Engineer: A tryptophan, with tyrosines for neighbours, marks this site on the strands of the bacterial protein ApaG. Our binder is an 86-residue helical miniprotein.

Target: MSAENKILIEVFPRYIADQSMPSAHKYAFAYTIKITNAGATAAKLISRHWLITDANGKVEDVRGEGVIGKTPYLKPGEEFTYTSGALIETAVGVMQGEYTMLSDSGENFDVPIPRFTLSIPRTLH

Starting binder: GVEKELKELEKEAMRMQDSSPKEYKKFLKRMVKVLKKAKKEGIPISPLDLSFFFLVFYFAKNASEDEEDEELLSAYDELKALKEAQ

This is the structural model for those sequences.
């Protein structure tokens, strides 16, 4: 990713205990993502691609336009924050992916989303 | 049949990461329709399945910009009524 097209991604996952049912193998998580344009050129988020892997090795491959119905346009120094959720069948899983951005220069570029763990809170024995 | 539709709904819910409020509302309406069909056909709807569908409401509400979205509230009320009828 060039200095002109520099996008910083921060992810804050959390377990949603009151929306989960472990007895039914249903575990709900929220994740808040902060997207910052640290580059010199404005860019628009146009699409997302997620891979969600559970502890059984089951993988969901998700693609779509925008995020939460939005295609944010970020000038240098601007940020966009959103929250969404994931439902998996195990107490632990992993999310990873990328956004596709469109630079004001007309260039499409992919921004990796750092891999992050979805996990229930650990209870010490 | 209805059992197949319920299984498809479950699979779809696991793939709705970053969905729009519009997509969540469309899914909720379909989900309520299938659950009503299951009840009419005498197919048991387990409390575990109903809890799963309340999770989808949580994501739809969390993605919504309008806290008093009538379509979401109506879907929630219908799910609640279906759960209480069990």
């Amino acid at each position: 990713m060039s200095a002109e097209n520099k996008i910083l991604i921060e992810v804050f996952p959390r377990y949603i205990a009151d929306q989960s049912m472990p007895s039914a193998h249903k575990y709900a998580f929220a994740y808040t993502i902060k997207i910052t344009n640290a580059g010199a050129t404005a860019a628009k988020l146009i699409s997302r691609h997620w891979l969600i892997t559970d502890a059984n090795g089951k993988v969901e491959d998700v693609r779509g336009e925008g995020v939460i119905g939005k295609t944010p346009y970020l000038k240098p120094g601007e940020e966009f924050t959103y929250t969404s959720g994931a439902l998996i069948e195990t107490a632990v899983g992993v999310m990873q992916g990328e956004y596709t951005m469109l630079s004001d220069s007309g260039e499409n570029f992919d921004v990796p989303i750092p891999r992050f763990t979805l996990s229930i809170p650990r209870t010490l024995h | 049949g209805v059992e197949k539709e319920l299984k498809e709904l479950e699979k779809e819910a696991m793939r709705m990461q970053d969905s729009s409020p519009k997509e969540y509302k469309k899914f909720l309406k379909r989900m309520v329709k299938v659950l009503k069909k299951a009840k009419k056909e005498g197919i048991p709807i387990s409390p575990l399945d109903l809890s799963f569908f309340f999770l989808v409401f949580y994501f739809a509400k969390n993605a919504s910009e309008d806290e008093e979205d009538e379509e979401l509230l109506s879907a929630y009320d219908e799910l609640k009524a279906l759960k209480e009828a069990q």

Analyst: Every complex here is a computed model, and every outcome is a prediction, not a measurement. Each trial changes the binder and is compared with the baseline, the best design so far.

Engineer: Is M14R something I'd regret ordering, binding-wise?

Analyst: Not really; predicted binding is about unchanged, so the baseline stays. In the first helix, methionine rests against target L87 and E89. Arginine forms salt bridges with target E60 and E89, but leaves L87 and approaches the positive K58. Those effects may cancel.

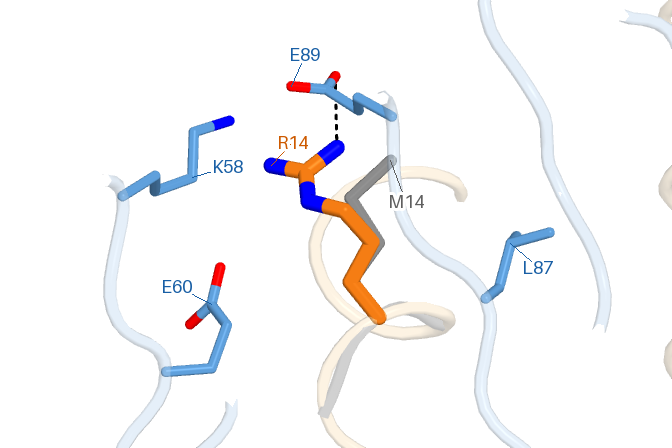
M14R beside target K58, E60, L87 and E89, with the old side chain gray, the new one orange and target residues blue. The close-ups each come from a single predicted structure, whose polar contacts are dashed; some don't hold up in repeat predictions, and the text doesn't count them.

Engineer: Would F52V hurt how this binder sticks to the target?

Analyst: No, it's predicted to help, and it joins the baseline. The third-helix phenylalanine lies against target K26 and L87, whereas valine makes no lasting contact. Meanwhile, binder L48 reaches target K26 and binder A63 reaches target I68, so removing the ring may let the helix settle better.

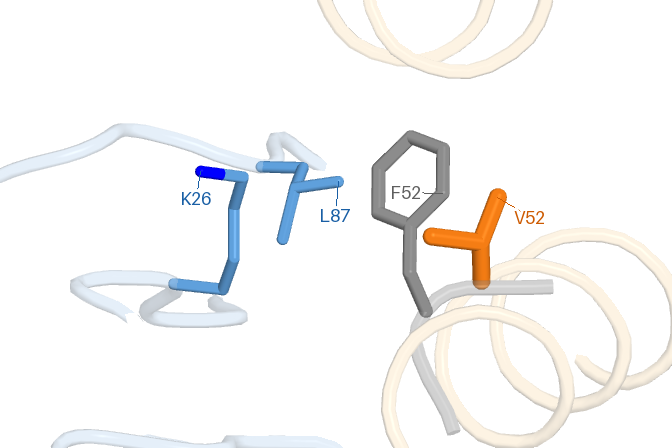
F52V with target K26 and L87.

Engineer: Imagine a version differing from the baseline only by D18Y. How would its affinity compare?

Analyst: Far lower predicted affinity. From a binder loop, D18 hydrogen-bonds to target Y31, W50 and Y82, nestles against R48 and V67, and pairs backbones with I68. The tyrosine variant cannot be placed reliably. Its large ring probably cannot replace a compact carboxylate among those hydrogen-bond donors.

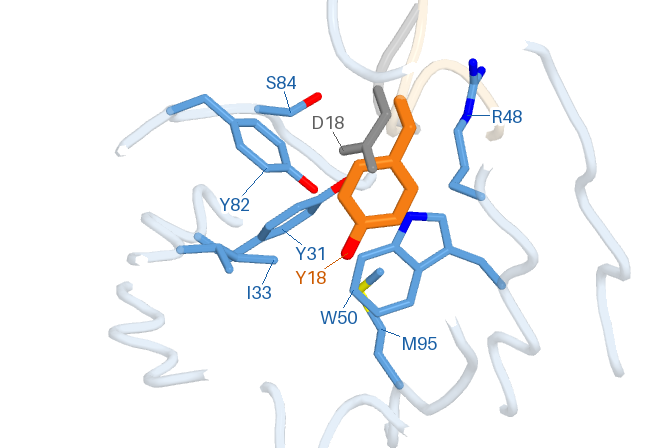
D18Y overlaid on the baseline pose, among target Y31, R48, W50 and Y82.

Engineer: How do R15Y and D18I together fare against the baseline?

Analyst: They're predicted to underperform it badly, with no dependable bound structure. First-helix R15 offers a salt bridge to target E60 that tyrosine cannot make, and isoleucine's side chain cannot accept the aspartate's hydrogen bonds. Either loss could matter; this trial doesn't separate them.

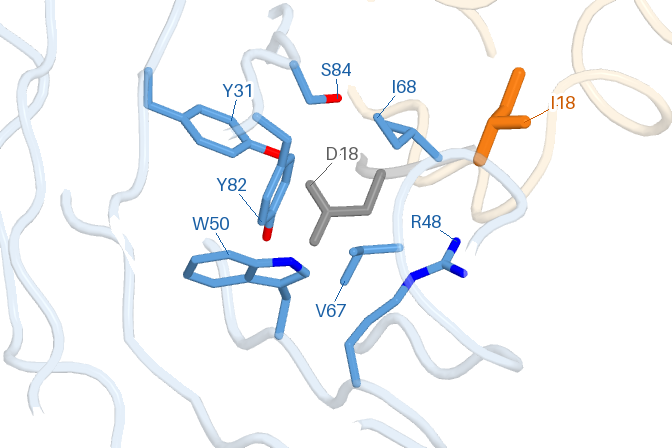
D18I overlaid on the baseline pose, with target Y31, R48, W50 and Y82.

Engineer: Evaluate E65D: better binder, worse binder, or equivalent?

Analyst: A far better binder in the prediction, and the new baseline. This loop residue keeps its salt bridge to target K70, though the shorter chain no longer lies against the lysine. Binder F59 also loses touch with target I16. The contacts don't explain so large a gain.

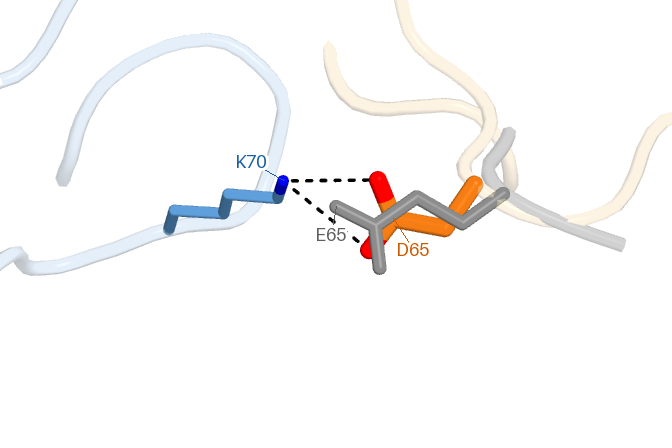
E65D beside target K70.

Engineer: On this baseline, would I regret ordering M14R?

Analyst: Not really; computed binding is again about the same, and methionine stays. Arginine now keeps the contact with target L87 while bridging to E60 and E89. However, binder E10 loses its salt bridge to target K26, which may offset the new pairings.

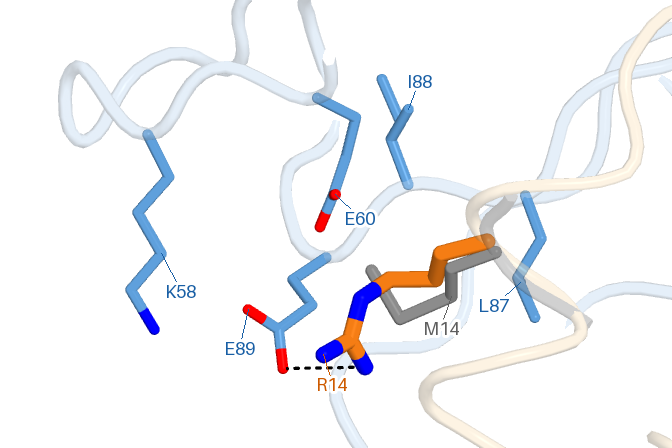
M14R with target K58, E60, L87, I88 and E89.

Engineer: Would D65W hurt the binder's grip?

Analyst: Yes, it's predicted to hurt a lot. The salt bridge to target K70 disappears, and tryptophan finds no stable partner. Binder Y24 and S51 also lose hydrogen bonds to target S84 and Q19. An acid seems to suit the position facing that lysine.

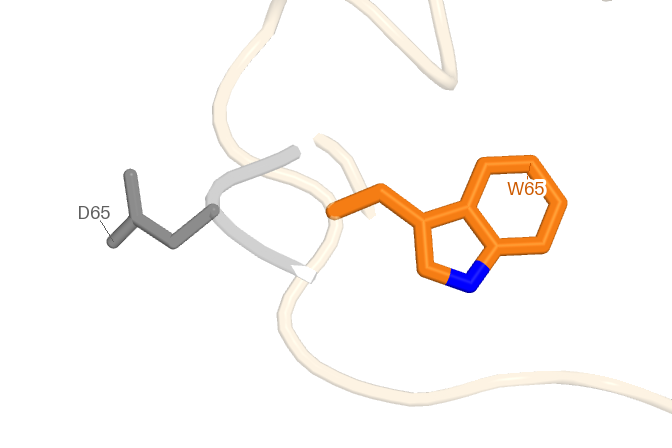
D65W, with the baseline binder overlaid on the new pose.

Engineer: Imagine the baseline with just M14S and D18Q. How would affinity compare?

Analyst: It's expected to be far lower, and no trustworthy bound arrangement emerges. Serine offers little of methionine's greasy surface to target L87. Glutamine can hydrogen-bond, but it is longer than aspartate and neutral, so it may fit poorly near target R48 and W50. Neither change can be blamed alone.

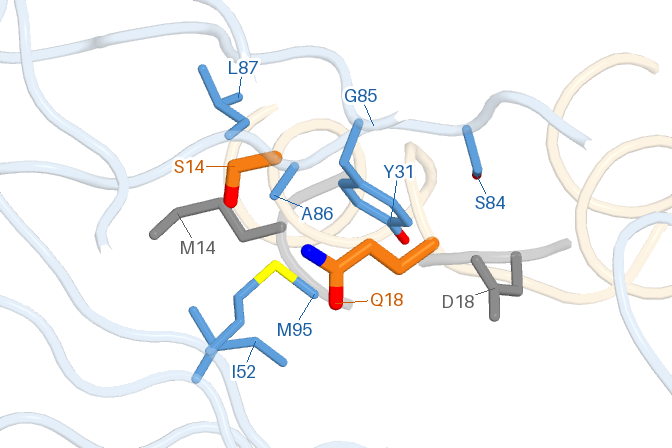
D18Q and M14S overlaid on the baseline pose, with target Y31, I52, S84 and L87.

Engineer: Evaluate how P47W affects this binder compared with the baseline.

Analyst: It's predicted to fall far short. Both proline and tryptophan touch target M21 from the third helix, but binder S51 and L55 lose their hold on target Q19. The bulky ring, or the loss of proline's rigidity, may shift that helix.

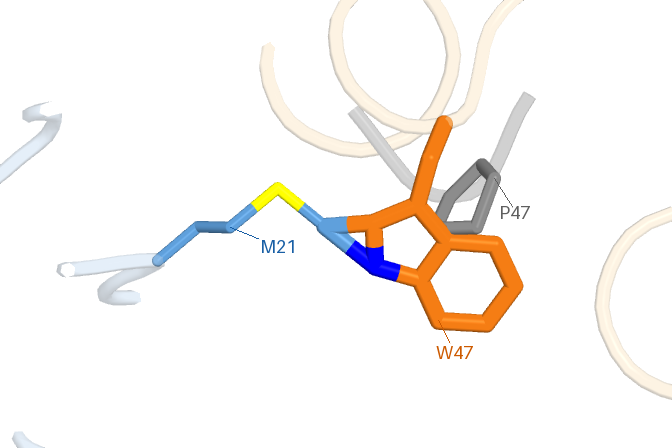
P47W beside target M21.

Engineer: And L55D: better, worse, or equivalent?

Analyst: A far worse binder, as modelled. This third-helix leucine covers target Q19, A28 and L87. Aspartate gains a salt bridge to target K26 but leaves A28, and binder D65 loses its bridge to target K70. Stripping water from a charge beside a nonpolar patch probably costs more than the new pairing returns.

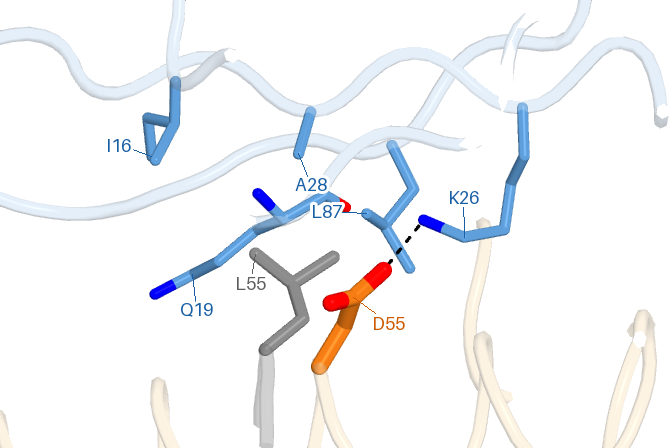
L55D with target I16, Q19, K26, A28 and L87.

Engineer: Is L55A with N62M something I'd regret ordering?

Analyst: No, predicted binding improves, and both enter the baseline. Alanine keeps only the contact with target L87. Further along the third helix, asparagine merely grazes target T83, while methionine lies across A30, T83 and S84. That added packing could outweigh what alanine gives up, but neither change appears alone.

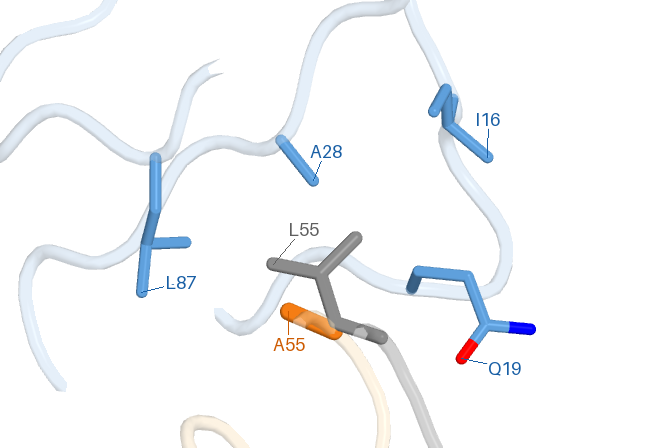
L55A with target I16, Q19, A28 and L87.

Engineer: Would A55I hurt how it sticks?

Analyst: No, no real effect is predicted, so alanine stays. Isoleucine regains target Q19 and A28 alongside L87, while binder Y24 loses its hydrogen bond to target S84. Small and larger nonpolar side chains both seem acceptable here.

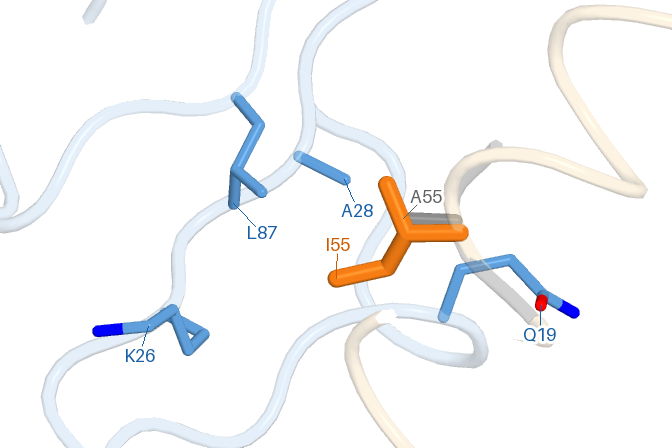
A55I with target Q19, K26, A28 and L87.

Engineer: Suppose the only change is E10D. How would affinity compare?

Analyst: Comparable predicted affinity, leaving the baseline as it is. Either acid in this first-helix position forms a salt bridge with target K26 and sits near the negative E89. Shortening it apparently preserves that balance of attraction and repulsion.

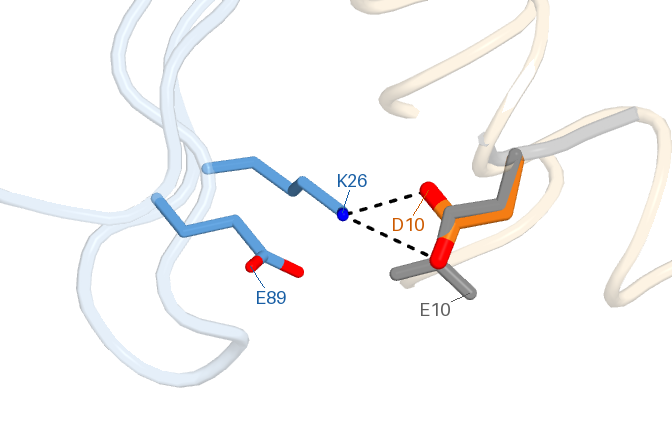
E10D with target K26 and E89.

Engineer: Evaluate Q17P with S51A against the baseline.

Analyst: The pair is predicted to match it and isn't carried forward. In the loop, proline retains glutamine's backbone hydrogen bond to target R48 and its fit against W50, I52, A86 and M95, suggesting the side-chain amide is dispensable. In the third helix, alanine keeps serine's contact with target M21 and adds K26.

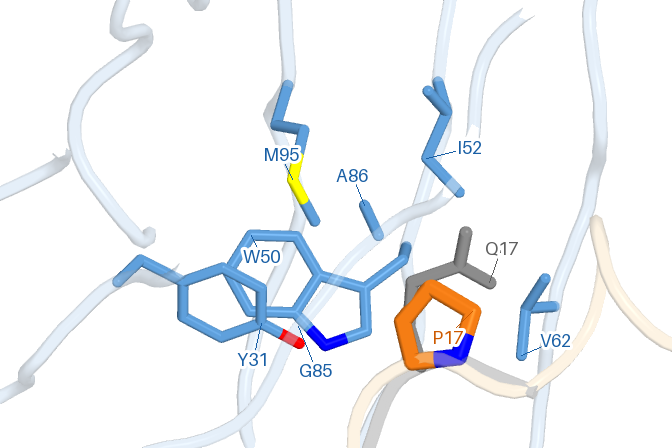
Q17P among target W50, I52, A86 and M95.

Engineer: Is V52L better, worse, or equivalent?

Analyst: Equivalent in the prediction, so valine remains. Valine only skims target K26 and L87. Leucine leans properly on K26, but binder F59 loses target A28. The position seems to accommodate either aliphatic side chain, with no reward for the extra reach.

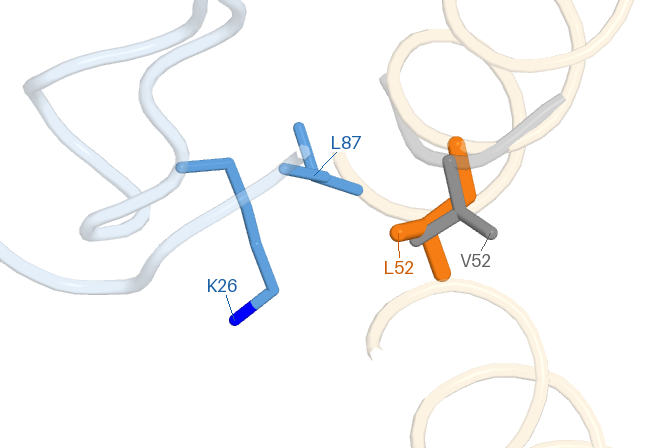
V52L with target K26 and L87.

Engineer: Would I regret ordering D18A with S51H?

Analyst: Probably; predicted binding gets far worse, with no credible placement on the target. Alanine removes the carboxylate that engages target Y31, W50 and Y82, and histidine adds bulk where serine meets target M21. The other replacements of binder D18 point toward the lost aspartate, though histidine may contribute.

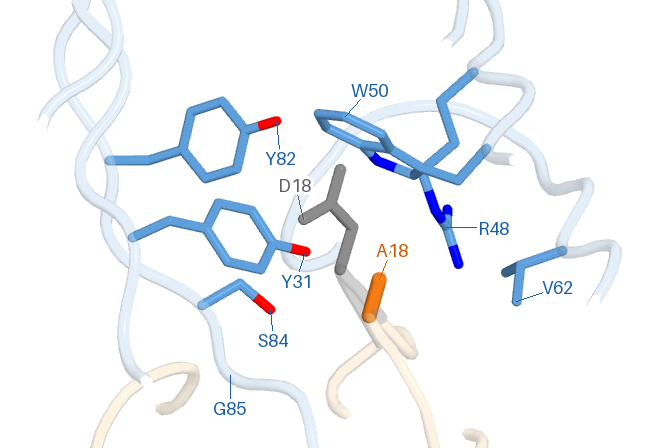
D18A with target Y31, R48, W50 and Y82.

Engineer: Would M14F with F54Q hurt binding?

Analyst: No, little effect is expected, and the baseline stands. Phenylalanine keeps methionine's contacts with target L87 and E89 and adds I88. In the third helix, glutamine hydrogen-bonds to target Q19, which the old ring only brushes, and to the backbone of the target's own D18. Binder E10 loses its bridge to target K26, perhaps cancelling those gains.

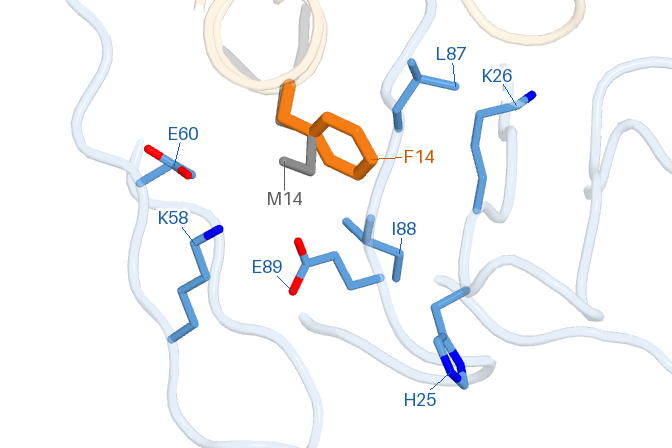
M14F with target K26, E60, L87, I88 and E89.

Engineer: Which design comes out best overall?

Analyst: The one carrying F52V, E65D, L55A and N62M. It is predicted to bind far better than the start, with a confidently modelled interface.

Final binder: GVEKELKELEKEAMRMQDSSPKEYKKFLKRMVKVLKKAKKEGIPISPLDLSVFFAVFYFAKMASDDEEDEELLSAYDELKALKEAQ

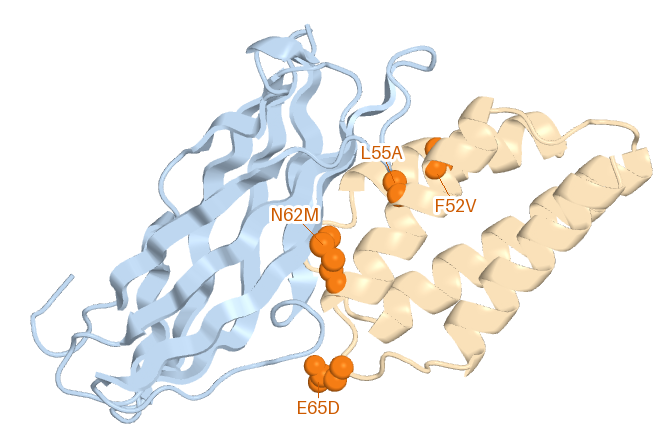
The final complex, with the target pale blue, the binder pale orange and side chains differing from the start as orange spheres.

Engineer: So what does this target want from a binder?

Analyst: The predictions favor a loop aspartate at binder position 18, hydrogen-bonded to target Y31, W50 and Y82; every variant replacing it fares far worse. They also favor an acid at binder 65 facing target K70, with aspartate well ahead of glutamate.

Along the third helix they favor mostly nonpolar contact: proline at 47 by target M21, alanine or isoleucine at 55 by target L87, and valine or leucine at 52. Binder F59 covers target A28 and L87, and methionine at 62, favored together with alanine at 55, reaches target A30, T83 and S84. Binder positions 10, 14 and 17 look more forgiving.

The predictions argue against an aromatic ring at binder 52, tryptophan at 47 or 65, and an acid at 55, even when that acid gains a salt bridge.